The starting design is a 118-residue nanobody, and the model finds no reliable way to seat it on its target, a helix-turn-helix domain protein from Aeoliella mucimassa.

Target: MNTSTKMLNPPQIAEMLGVGVAKVHGWIESGELTAINVATTSGGRPRWAIEPDEFERFKRSRSSTSTPKPAKRYRQPAGVIEFYK

Starting nanobody: QVKLEESGGGLVQAGGSLRLSCAASGRTDSIYYMGWFRQTPGKERELVAAINWGTGRTHYADSVKGRFTISRDNAKSTVYLQMNSLKPEDTAVYYCAAFPINRSSNYWGPGTQVTVSS

This is the structural model for those sequences.
């Protein structure tokens, strides 16, 4: 049961990839790297959290010549999959 | 745009169980995660459990692992928190939250009180 399924933060990802943290933030802002903001204080800086499996997907998509599936449905707030009542 | 409403809180003896529900209504944007936070007076809200809305993958705070289970019912737009083996330290207001993809702003419910007496 000990999964160690702990979410990652941008500094951890930057270190793992050998890039600056600003590049990781750029990937989050562009939507290339999927994250959620786990900060609980309003008006403060985001505290981005990334799933380990999303990070693995991200790494594979960067090194692959295959056509990764874009999984972006959020553009659809104006025509989105409707949740049920 | 999204409304969250918690239910299921209350008073329970230590060792007991409660099940919280959080119904989401309105237009759900690209919600990526839903989860539960809790807050005691004088402290910041802390994450209790979260679930990936699409995949069902779960995450738990260390303090609740093995005792709490988060689950979802996408057809009812509802997330649940089954809380077992409750301790007085679990006493808090429990808030449901919904987390859009790559957005600074999240959606929050009004909260439901859970009180665990010793």
């Amino acid at each position: 049961m000990n999964t160690s399924t702990k979410m990652l933060n941008p500094p951890q990802i930057a270190e793992m990839l050998g890039v600056g943290v600003a590049k990781v933030h750029g990937w989050i802002e562009s939507g290339e790297l999927t994250a959620i903001n786990v900060a609980t204080t309003s008006g403060g800086r985001p505290r981005w959290a990334i799933e380990p499996d999303e990070f693995e997907r991200f790494k594979r998509s960067r090194s692959s010549t295959s056509t990764p599936k874009p999984a972006k449905r959020y553009r659809q707030p104006a025509g989105v999959i409707e949740f049920y009542k | 745009q999204v409304k969250l409403e918690e239910s299921g809180g209350g008073l329970v003896q230590a060792g007991g169980s409660l099940r919280l529900s959080c119904a989401a209504s309105g237009r759900t944007d690209s919600i990526y995660y839903m989860g539960w936070f809790r807050q005691t007076p004088g402290k910041e809200r802390e994450l209790v459990a979260a679930i990936n809305w699409g995949t069902g993958r779960t995450h738990y705070a260390d303090s609740v692992k093995g005792r709490f289970t988060i689950s979802r019912d996408n057809a009812k737009s509802t997330v649940y928190l089954q809380m077992n083996s409750l301790k007085p330290e679990d006493t808090a207001v429990y808030y449901c939250a919904a987390f859009p993809i790559n957005r600074s702003s999240n959606y929050w419910g009004p909260g439901t009180q859970v009180t665990v007496s010793s």

Every effect here comes from comparing computer-predicted complexes, so neither the structures nor the outcomes are measured. Each step makes substitutions in the baseline, the best nanobody so far. Residues are numbered sequentially along each chain, not by an antibody scheme, and CDR1, CDR2 and CDR3 are the nanobody's binding loops.

What does F to V at position 99, in CDR3, do? It is predicted to weaken binding. An aromatic ring gives way to a small branched side chain, but neither version docks convincingly, so no contact explains the drop. The baseline stays.

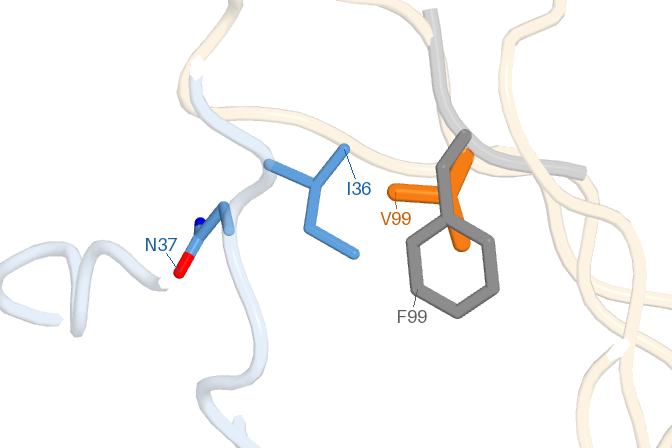
F to V at position 99 with target I36 and N37, showing the old side chain in gray, the new one in orange and target residues in blue. In every panel, a dashed line is a polar contact in that particular model; the text follows the consensus of the predictions, so the two can differ.

How about S to K at position 30, in CDR1? Computed binding holds about level. The long, positively charged side chain leaves the placement just as uncertain, and it is not kept.

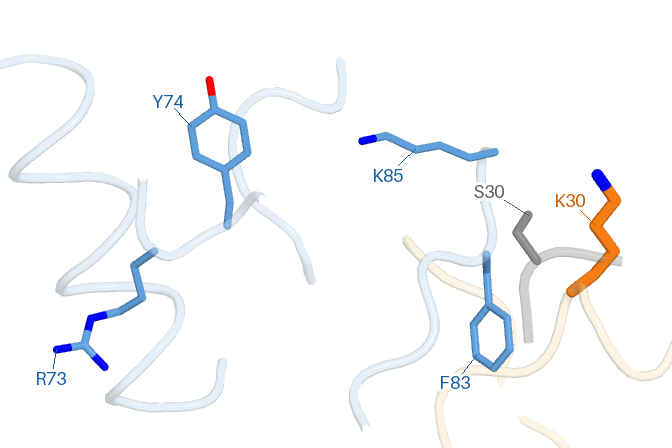
S to K at position 30, with target R73, Y74, F83 and K85.

What if S to Y at position 30 comes with S to A at position 104, in CDR3? Predicted binding is essentially unchanged. Adding a ring to one loop and removing a hydroxyl from another yields no dependable docking, and both serines stay.

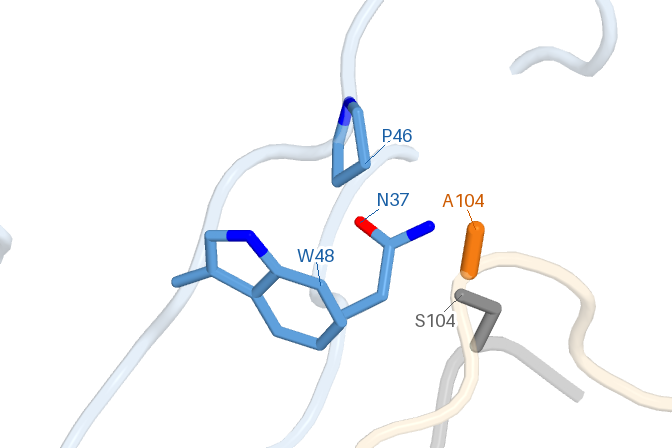
S to A at position 104, with target N37, P46 and W48.

Does D to E at position 29, in CDR1, matter? It makes little difference to predicted binding. The negative charge reaches one carbon farther, the nanobody still has no clear seat, and the baseline stands.

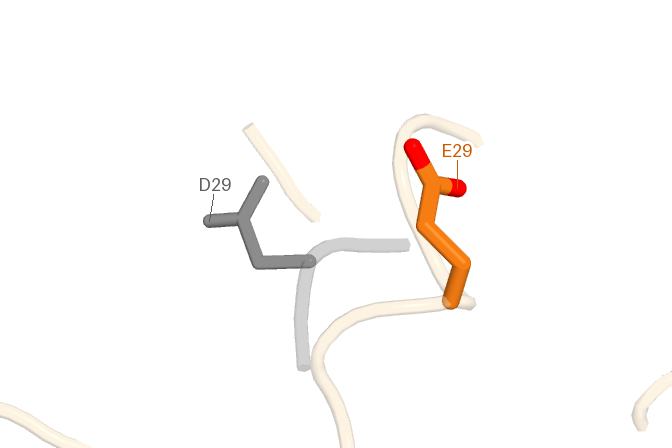
D to E at position 29, with no target residue close enough to draw.

And S to E at position 30, together with R to H at position 57 in CDR2? Computed binding again stays about the same. The pair makes the nanobody more negative without settling where it sits, and neither substitution is carried forward.

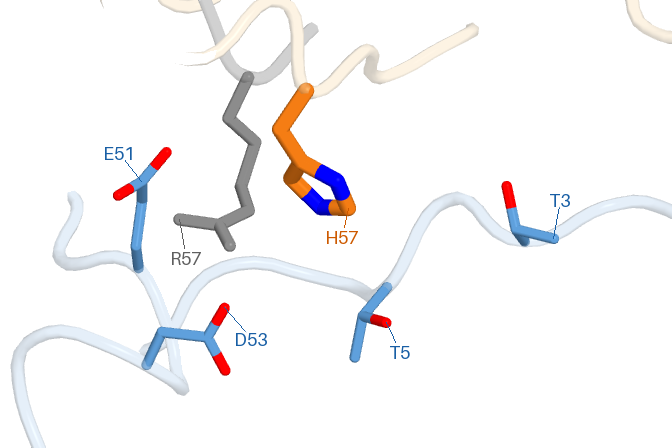
R to H at position 57, with target T3, T5, E51 and D53.

What happens with D to Y at position 29 and S to R at position 104? The pair is predicted to improve binding and becomes the baseline. The nanobody now has a defined placement. Its R104 forms a salt bridge with target E29, makes a backbone hydrogen bond to target N37, and lies against target P46 and W48. Arginine suits such a spot, offering a long stem for packing and a charged tip. Binder Y29 only grazes target V80 and I81. That suggests R104 contributes more, though neither substitution is tested alone.

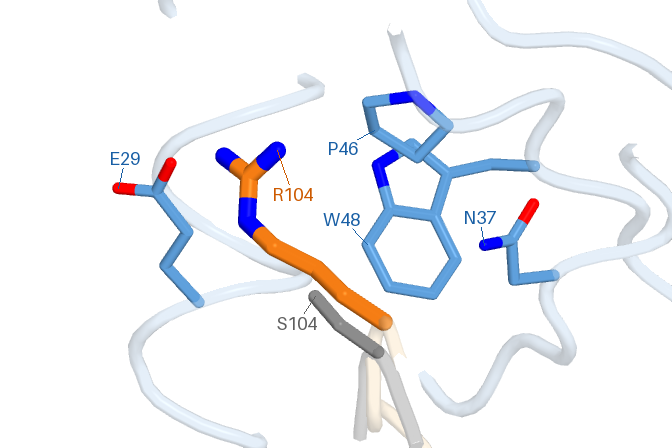
S to R at position 104, with target E29, N37, P46 and W48.

What comes of F to D at position 99? It is predicted to destabilize the complex severely. In the baseline, binder F99 rests against target I36 and N37, and with aspartate the docking becomes unreliable. A short, charged group is probably a poor partner for the greasy I36. Since valine also fared worse, both size and hydrophobicity may matter. F99 stays.

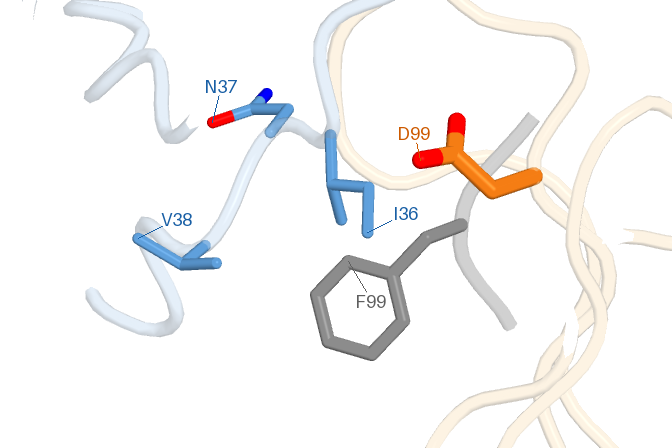
F to D at position 99, with target I36, N37 and V38.

How do T to S at position 58, in CDR2, and N to I at position 102, in CDR3, fare? Computed binding goes down, and both are dropped. Binder T58 only brushes target T5, whereas N102 hydrogen-bonds to the backbone of target I28, L33 and A35 and packs against I28. The variant has no trustworthy placement. Isoleucine's side chain cannot hydrogen-bond, making it the likelier cause, but this step cannot separate the two.

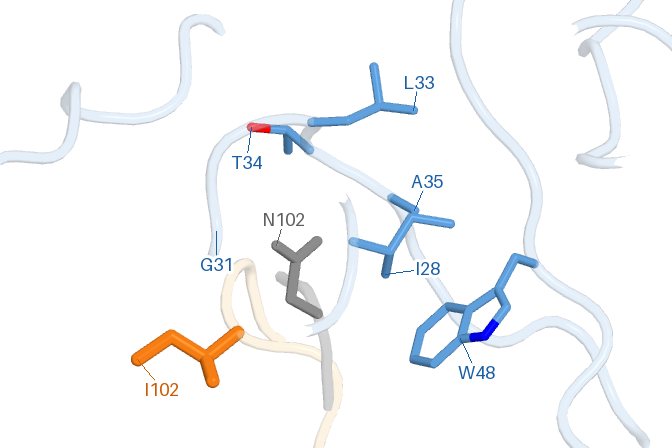
N to I at position 102, overlaid on the baseline complex with target I28, L33, T34 and A35.

What about P to Y at position 100, in CDR3? It is predicted to impair binding. Binder P100 makes only glancing contact with target A35 and I36, yet with tyrosine the model no longer places the nanobody with confidence. Proline's rigid backbone may help shape the loop, or the larger ring may not fit. Proline is retained.

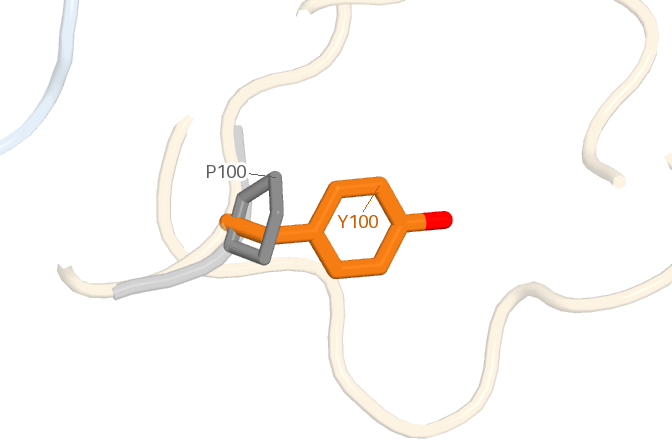
P to Y at position 100, with no target residue close enough to draw.

What does I to R at position 101, in CDR3, bring? It is predicted to strengthen binding greatly, and it joins the baseline. Both side chains pack against target T34, but the nanobody shifts and its N102 now packs there too. Arginine may suit a partly exposed site, where its stem can touch threonine while its charge stays in water. Still, the contacts alone do not explain so large a gain.

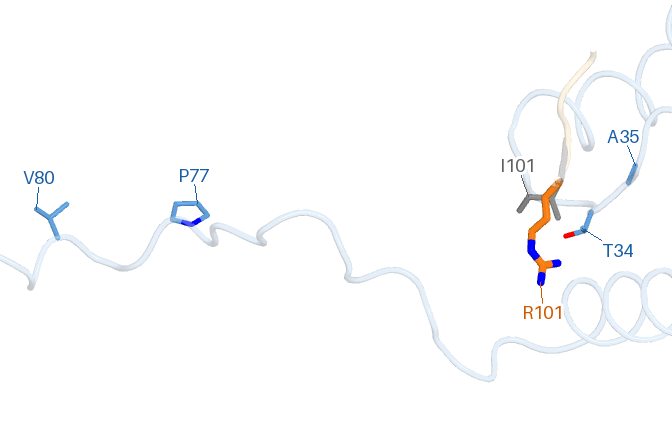
I to R at position 101, with target T34, A35, P77 and V80.

What follows from Y to K at position 33, in CDR1? Computed binding goes down, so tyrosine stays. Both residues pack against target I36 and E51, and lysine replaces tyrosine's hydrogen bond to E51 with a salt bridge. That looks attractive on paper, but holding a charge beside the hydrophobic I36 may cost more than the pairing returns.

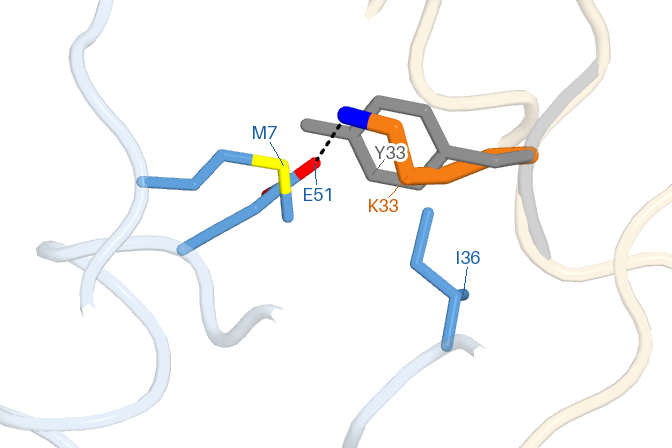
Y to K at position 33, with target M7, I36 and E51.

How does N to W at position 102 turn out? It is predicted to weaken binding sharply and is discarded. The hydrogen bonds from binder N102 to the backbone of target I28, L33 and A35 give way to an uncertain placement. A bulky indole probably cannot reproduce the close fit of a small amide.

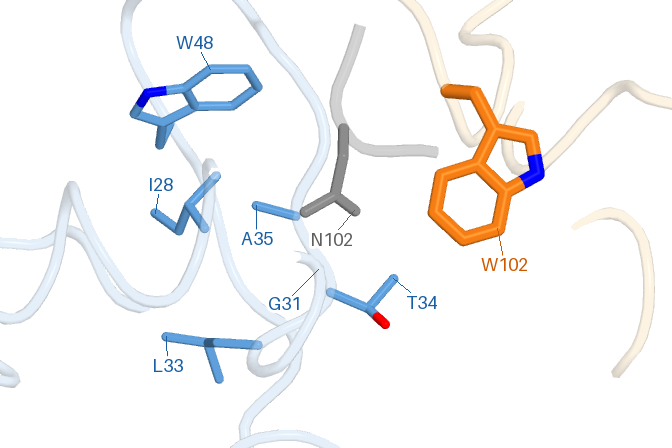
N to W at position 102, overlaid on the baseline complex with target I28, L33, A35 and W48.

What if N to P at position 102 is paired with R to S at position 104? The predicted complex is strongly destabilized, with no clear docking left, and the baseline holds. Proline lacks both the side-chain amide and the backbone NH with which binder N102 could bond to the target. Serine gives up the long side chain that R104 lays against target P46. Either loss could be responsible.

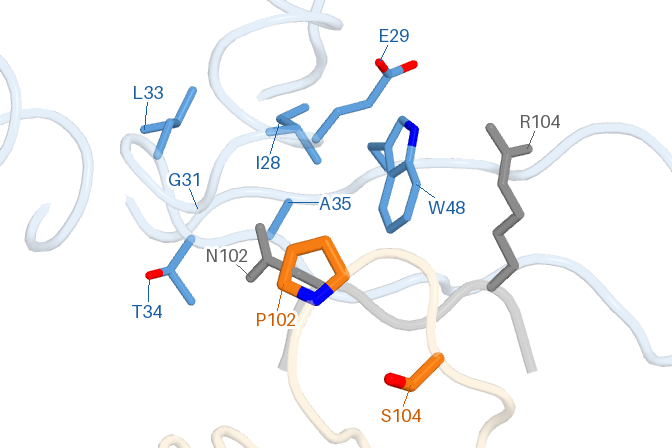
N to P at position 102 and R to S at position 104, with target I28, E29, L33, A35 and W48.

What is the effect of Y to M at position 33? It is predicted to stabilize the complex, and this becomes the baseline. Methionine loses tyrosine's hydrogen bond to target E51, keeps the packing on I36 and E51, and also reaches target M7. The nanobody shifts, so that its Y32 and H59 hydrogen-bond to E51 and its N52 packs against it. Given the lysine result, this site seems to prefer a flexible, nonpolar side chain, leaving neighbors to satisfy the acid.

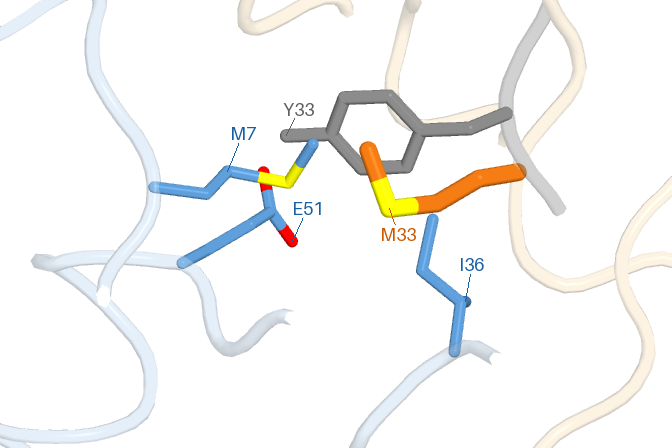
Y to M at position 33, with target M7, I36 and E51.

Where does N to F at position 102 lead? Computed binding falls steeply, and asparagine stays. Phenylalanine finds no lasting contact with the target in place of the hydrogen bonds. The nanobody also moves, pulling its R101 off target T34 and its R104 off target P46. Position 102 appears to anchor the surrounding loop.

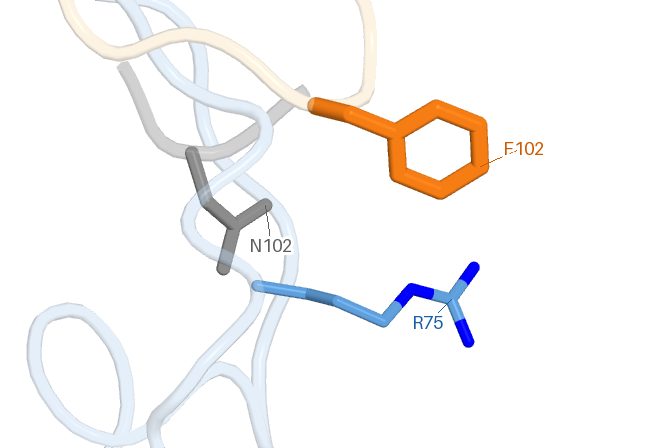
N to F at position 102, with target R75.

And if Y to F at position 32, in CDR1, accompanies N to F at position 102? This is predicted to impair binding heavily, and neither is kept. Binder F32 still packs on target T34 and I36 and adds E54, but has no hydroxyl to bond to E51. Binder F102 merely skims target G31. In the shifted complex, binder T55 hydrogen-bonds to target D53 and binder R57 forms a salt bridge with E51, while R104 loses target N37 and P46. Because F102 alone already causes a large predicted loss, the effect of F32 is unclear.

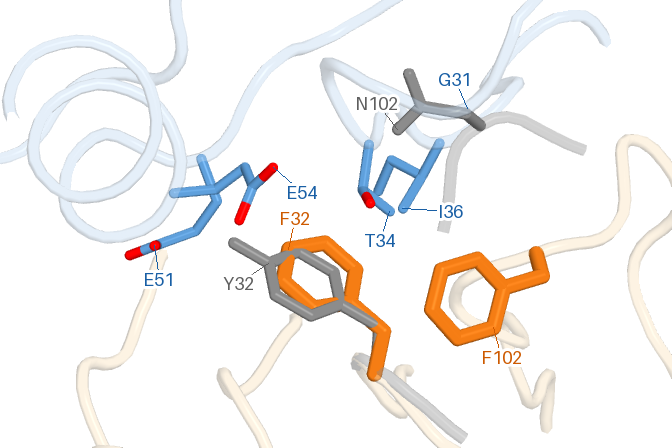
Y to F at position 32 and N to F at position 102, with target G31, T34, I36, E51 and E54.

Does R to A at position 103, in CDR3, make a difference? Predicted binding is about the same, so the baseline is unchanged. Either residue sits at the fringe of target N37 and W48. Unlike its neighbors, this side chain seems to contribute little.

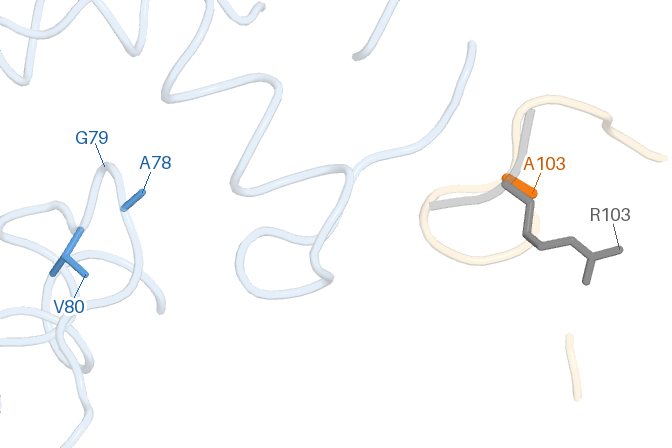
R to A at position 103, with target A78, G79 and V80.

What about M to K at position 33 with R to L at position 101? Computed binding goes down a long way, and both are rejected. Binder M33 had packed on target M7, I36 and E51, and R101 on T34, but the variant cannot be placed reliably. Lysine brings charge to a largely nonpolar patch, and leucine resembles the earlier isoleucine. Both may hurt, though their shares are unknown.

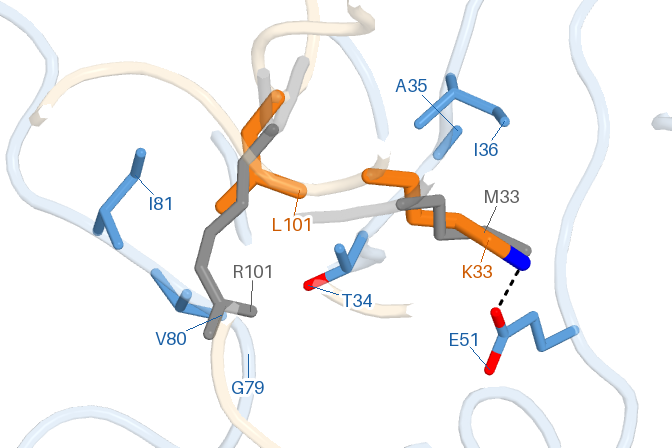
M to K at position 33 and R to L at position 101, with target T34, A35, I36 and E51.

How do M to Y at position 33 and F to I at position 99 work together? They are predicted to weaken binding and are not adopted. Binder Y33 regains its hydrogen bond to target E51 but loses M7, while binder Y32, N52 and H59 lose their contacts with E51. A renewed salt bridge from binder R104 to target E29 does not compensate. Isoleucine packs on target I36 as phenylalanine did, and undoing the methionine could explain the decline by itself.

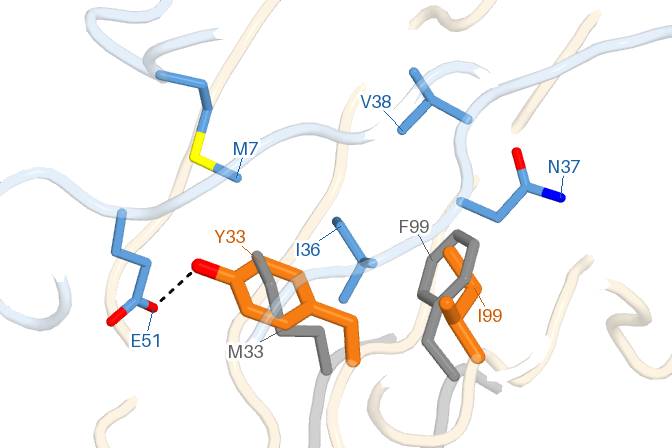
M to Y at position 33 and F to I at position 99, with target M7, I36, N37, V38 and E51.

The best design overall carries D to Y at position 29, Y to M at position 33, I to R at position 101 and S to R at position 104. It is predicted to bind far better than the start, with a confidently modelled interface.

Final nanobody: QVKLEESGGGLVQAGGSLRLSCAASGRTYSIYMMGWFRQTPGKERELVAAINWGTGRTHYADSVKGRFTISRDNAKSTVYLQMNSLKPEDTAVYYCAAFPRNRRSNYWGPGTQVTVSS

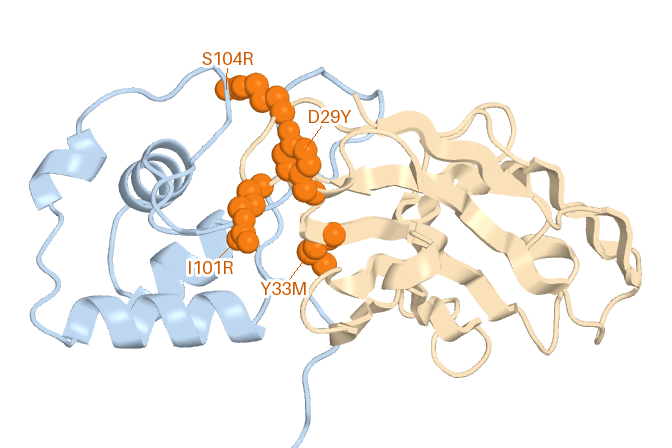
The final complex, with the target in pale blue, the binder in pale orange and side chains that differ from the start as orange spheres.

The predictions favor a binder that grips the target loop running from L33 to N37. Keep asparagine at binder position 102, whose small amide suits the backbone of target I28, L33 and A35. Flank it with P100 and with arginines at 101 and 104, which pack on target T34 and P46. Cover target I36 with the rings of binder Y32 and F99 and with a flexible, nonpolar M33, which also reaches target M7.

Around that core, the model favors polar partners: binder Y32, N52 and H59 for target E51, R57 for target D53, H59 and Y60 for the backbone of target T5, and N106 for that of target N37. Framework residues F37 and R45 add packing on target V38 and T40. Most of these supporting contacts were not tested individually, and binder position 103 appears tolerant.

The predictions argue against bulky or hydrophobic replacements at 102, valine or aspartate at 99, tyrosine at 100 and lysine at 33. An extra salt bridge is not enough on its own, as several designs gain one and are still predicted to bind less well.